Engineer: The target is a bacterial flavin reductase like domain-containing protein: MKRTEIAVNHFETEPFRILAEDWMILASGDFGKNQFNIMTIGWGSFGTMWRTPFVMVAVRPQRHTYTFIEEHDSFTVSAFPEKYKKALSLCGSKSGKDIDKFKAAGFTPIASSKVKSPGIDEAELILECRKIYSDGFHPENFMSPEIEKCYPAKDYHQFYFGEVLSIQGTEKYRKKS

The starting design is a 79-residue minibinder: SVELLLEIVKEMLAQYNALTDDEKADFVADPDFSVDMIDMQYQHAQVLQRKLGEDDPISIEAKAIAEELAAKYYELRAQ

How does it sit?

Analyst: All structures and binding outcomes here are computed predictions, not measurements. The binder's helix 3 lies across the target. Its D36 forms salt bridges with target R60 and R63, D39 with R60, and K51 with E21, while M40 rests against target W23, T40 and I41. Helix 1 meets target E82, K85 and K86, and helix 4 reaches target P152.

Engineer: Sort L4A+M40Q into one of three bins: stronger binder, weaker binder, or no change.

Analyst: No change is predicted, so the starting design remains the running best. On helix 1, alanine still touches target E82. On helix 3, glutamine keeps methionine's contact with target W23 but trades T40 and I41 for G92. The pose shifts and adds hydrogen bonds elsewhere, which may offset the lost packing.

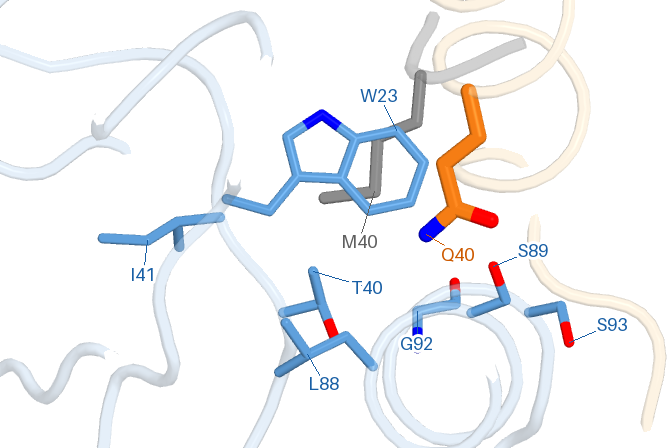
M40Q, with the old side chain gray, the new one orange, and target residues including W23, T40 and G92 blue. Dashes in these pictures mark polar contacts in a single prediction; some don't hold up in repeat predictions, and the text doesn't count them.

Engineer: Does D32I+M40V make the association less stable?

Analyst: Yes, it is predicted to be far less stable. Binder D32, in a loop, only grazes target H64 and S95, whereas M40 packs against W23, T40 and I41. The candidate has no reliable pose to inspect. Valine is shorter and less suited to a helix, but either change could be responsible.

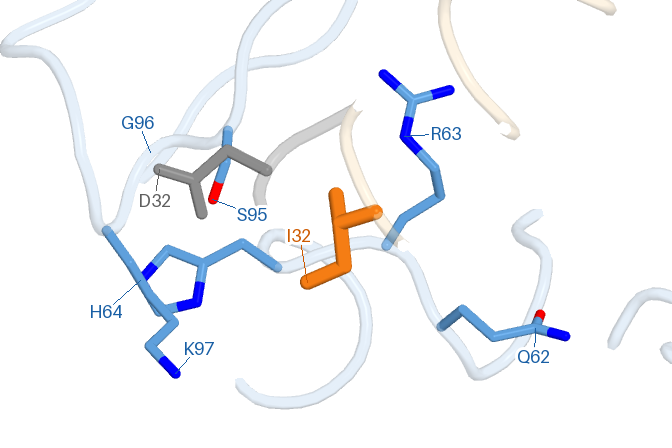
D32I near target H64 and S95.

Engineer: What's the binding verdict on L4V?

Analyst: Indifferent, with no real change predicted. Valine keeps leucine's contact with target E82 and also touches K85. Like the earlier alanine, it suggests that this helix 1 position tolerates smaller side chains.

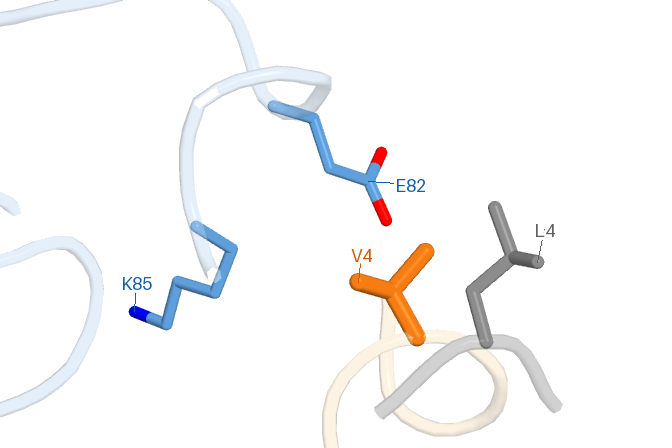
L4V beside target E82 and K85, with the old binder overlaid on the new pose.

Engineer: Does D39L compromise recognition of the target?

Analyst: Yes, predicted recognition suffers. Leucine still lies against target W43 but cannot replace aspartate's salt bridge to R60. Binder Q43 also loses its hydrogen bond to the target's G42 backbone. This spot on helix 3 seems to need the negative charge.

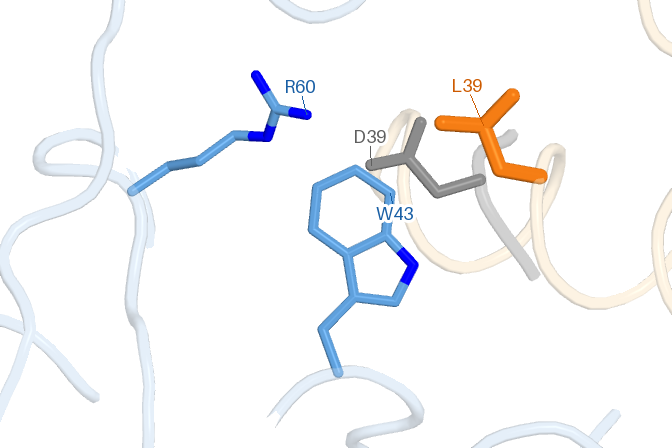
D39L beside target W43 and R60.

Engineer: Predict the effect of M37Q on complex formation.

Analyst: It is predicted to be essentially unaffected. On helix 3, methionine touches target S89 and S93, while glutamine keeps only S93. Binder M40 also loses contact with target T40. A polar side chain seems acceptable beside these serines.

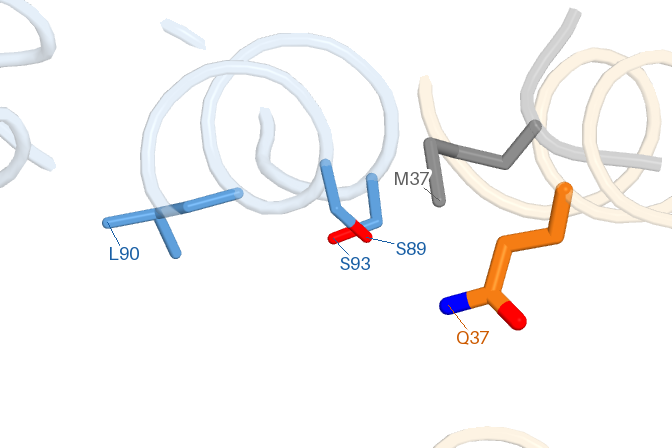
M37Q beside target S89 and S93.

Engineer: Does I8K+F27Q strengthen binding?

Analyst: No, predicted binding stays about the same, and the starting design is still the running best. On helix 1, isoleucine's packing against target K85 gives way to two neighbouring positive charges. Position 27, on helix 2, makes no lasting contact either way. The pose shifts, adding a salt bridge from binder D30 to target K94 and backbone hydrogen bonds to S93 and S95, which may balance the repulsion.

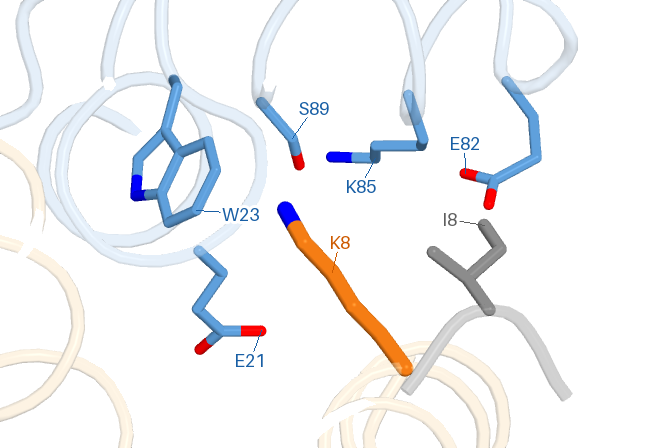
I8K near target E82, K85 and S89.

Engineer: Which bin does I8P+M40A belong in: stronger, weaker, or no change?

Analyst: A far weaker binder, by prediction. No dependable pose emerges, so the reasons are inferred. Proline may disrupt helix 1 where isoleucine meets target K85, and alanine removes most of the side chain that reaches target W23. Their effects cannot be separated here.

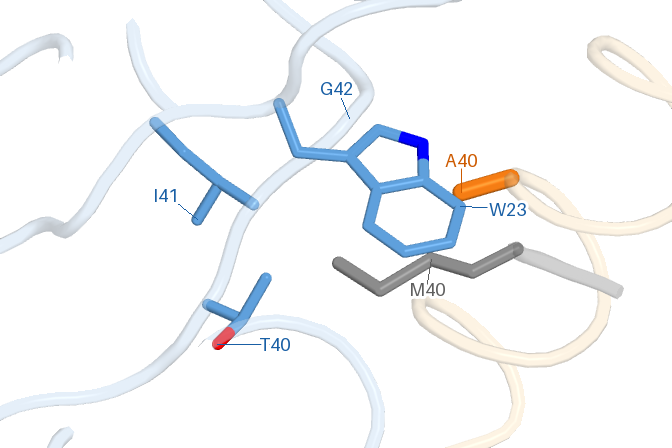
M40A near target W23, T40 and I41.

Engineer: Does H44M+A70K make the association less stable?

Analyst: No, it is predicted to become more stable, and this candidate becomes the running best. On helix 3, histidine only brushes target W23 and K85, whereas methionine packs against W23, a good match of flexible nonpolar chain and aromatic ring. On helix 4, alanine has no steady partner, but lysine reaches target P152 and hydrogen-bonds to the K149 backbone. The pose shifts too, adding contacts with target E82, K86 and S95. Either change, or both, could supply the gain.

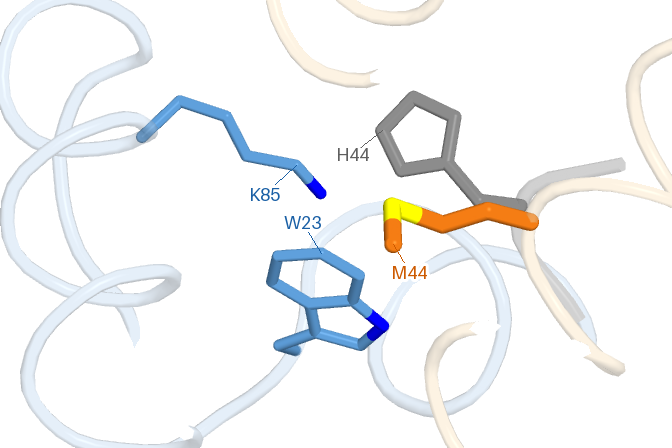
H44M beside target W23 and K85.

Engineer: With those two carried forward, what's the verdict on K51R?

Analyst: Unfavorable, with far weaker binding predicted. Both side chains form a salt bridge from helix 3 to target E21, so the local contact doesn't explain it. The losses lie elsewhere: binder E7's salt bridge to target K86, and hydrogen bonds from binder D32 and S34 to target S95 and R63.

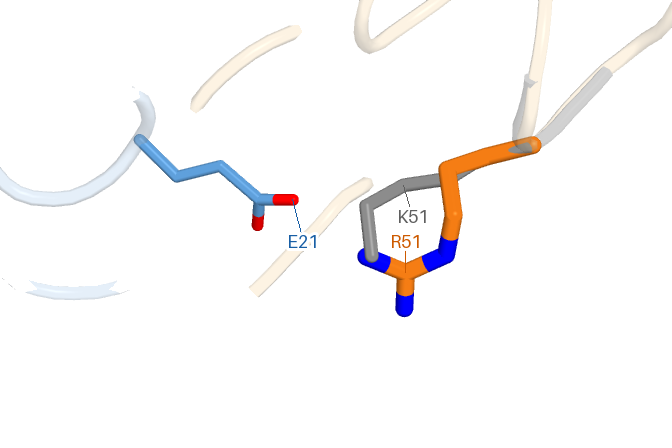
K51R beside target E21.

Engineer: Does Q43M compromise recognition?

Analyst: Yes, severely, in the prediction. In the running best, this helix 3 glutamine hydrogen-bonds to target W43 and the A20 backbone. Methionine rests against target W23 but makes neither bond, and binder S34 loses its hydrogen bonds to target R63, G92 and S93. Nonpolar packing seems a poor substitute for the amide.

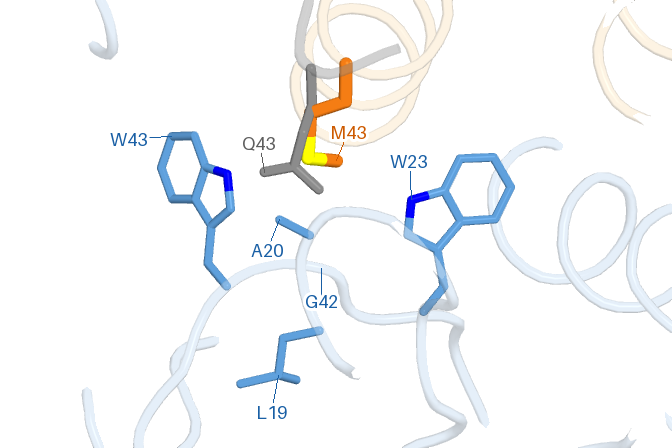
Q43M among target A20, W23 and W43.

Engineer: What does L6F+M37F do to complex formation?

Analyst: Formation is predicted to be disfavored. Position 6, on helix 1, has no steady target contact before or after, and phenylalanine at 37 touches target S93 as methionine does. The binder's D32 and S34 lose hydrogen bonds, but this candidate alone cannot show which change is responsible.

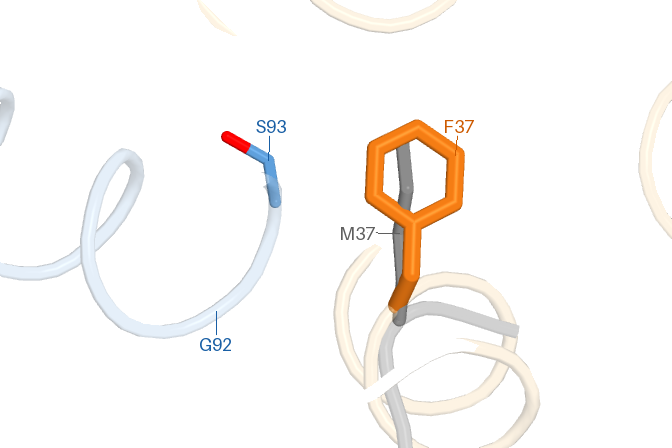
M37F beside target G92 and S93.

Engineer: Does L6F+L48E strengthen binding?

Analyst: No, modelled binding gets weaker. Neither leucine engages the target, nor does the new phenylalanine, but glutamate on helix 3 sits near target E21 and probably repels it. Helix 1 loses contacts with target E82 and K86, and new ones at H64 and S95 apparently don't compensate. Both changes remain suspects.

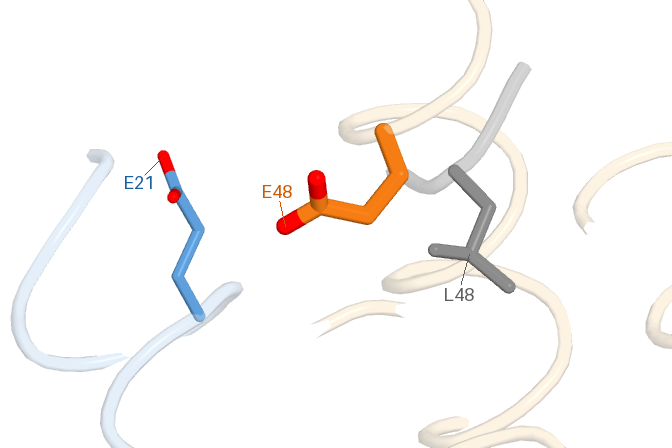
L48E beside target E21.

Engineer: Sort M37F alone: stronger, weaker, or no change.

Analyst: A stronger binder is predicted, so M37F joins H44M+A70K in the running best. Position 37 still lies against target S93, where the flat ring may fit better. Binder D32 gains a hydrogen bond to the target's G96 backbone, and Q43 swaps its bonds to target A20 and W43 for one to W23. The comparison points to L6F as the liability in L6F+M37F.

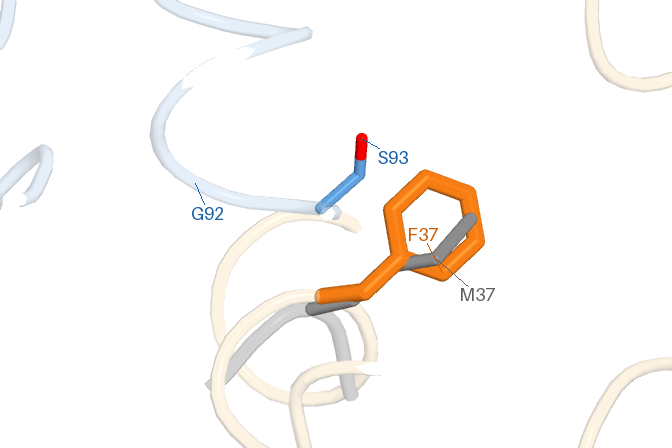
M37F with target G92 and S93.

Engineer: Does L6F+K10E make the association less stable?

Analyst: Yes, it is expected to be far less stable. Neither helix 1 position holds a target contact, before or after. Binder Q43 returns to its previous partners, but the contacts don't explain so large a drop. The changes may disturb the binder's own fold.

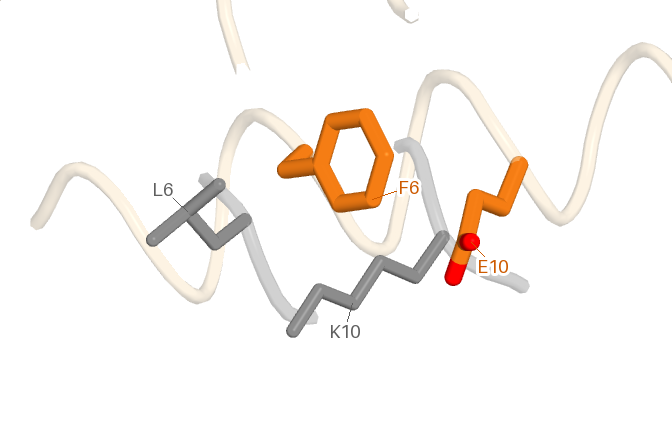
L6F+K10E, with no target residue close enough to draw.

Engineer: What's the binding verdict on E7S+K51R?

Analyst: Unfavorable, with predicted binding much weaker. Serine gives up helix 1's salt bridge from E7 to target K86, while arginine keeps the one to target E21. Binder D32 and S34 again lose contacts. K51R already fares badly alone, so the cost of E7S is uncertain.

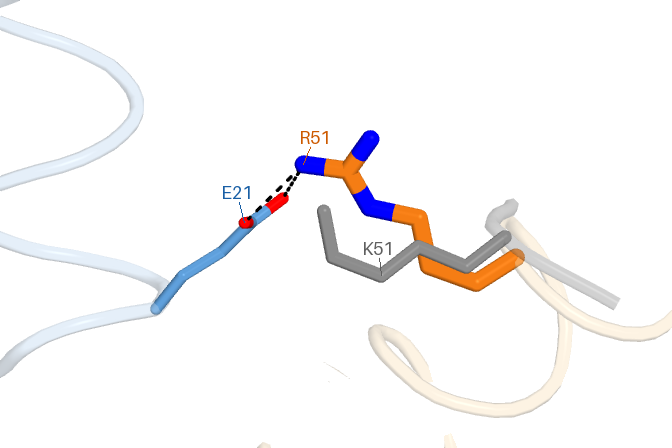
K51R with target E21.

Engineer: Which design is best overall?

Analyst: The one carrying M37F+H44M+A70K, predicted to bind far better than the start, with a confidently modelled interface: SVELLLEIVKEMLAQYNALTDDEKADFVADPDFSVDFIDMQYQMAQVLQRKLGEDDPISIEAKAIAEELKAKYYELRAQ

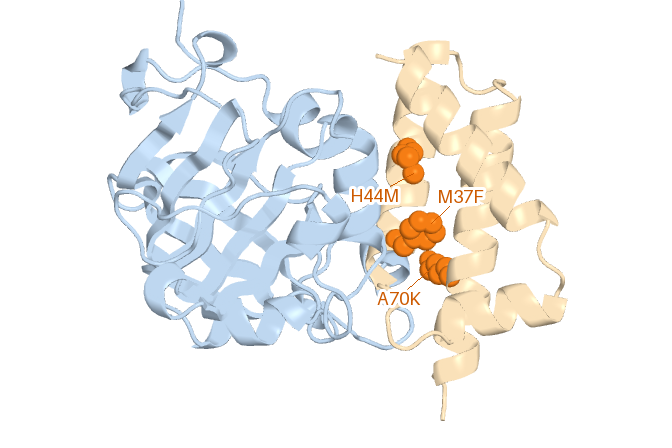
The final complex, with the target pale blue, the binder pale orange, and side chains that differ from the start as orange spheres.

Engineer: What does this target want from a binder?

Analyst: The predictions favor a helix 3 that combines charge pairing with packing. That means acidic D36 and D39 facing the target's R60 and R63 patch, a hydrogen-bonding glutamine at 43, and lysine at 51 opposite target E21. Long side chains at 40 and 44, both methionine in the best design, cover target W23, and phenylalanine at 37 lies on S93.

Around that core, the favored design pairs binder E7 and E11 with target K86 and sets K70 and Y74 against target P152. The loop holding D32 and S34 hydrogen-bonds to the target backbone from G92 to G96, bonds that several poorer candidates partly lose.

The predictions argue against nonpolar replacements at 39 or 43, arginine at 51 and phenylalanine at 6. Short side chains at 40, proline in helix 1 and an acid at 48 also look risky, though each appears only alongside another change.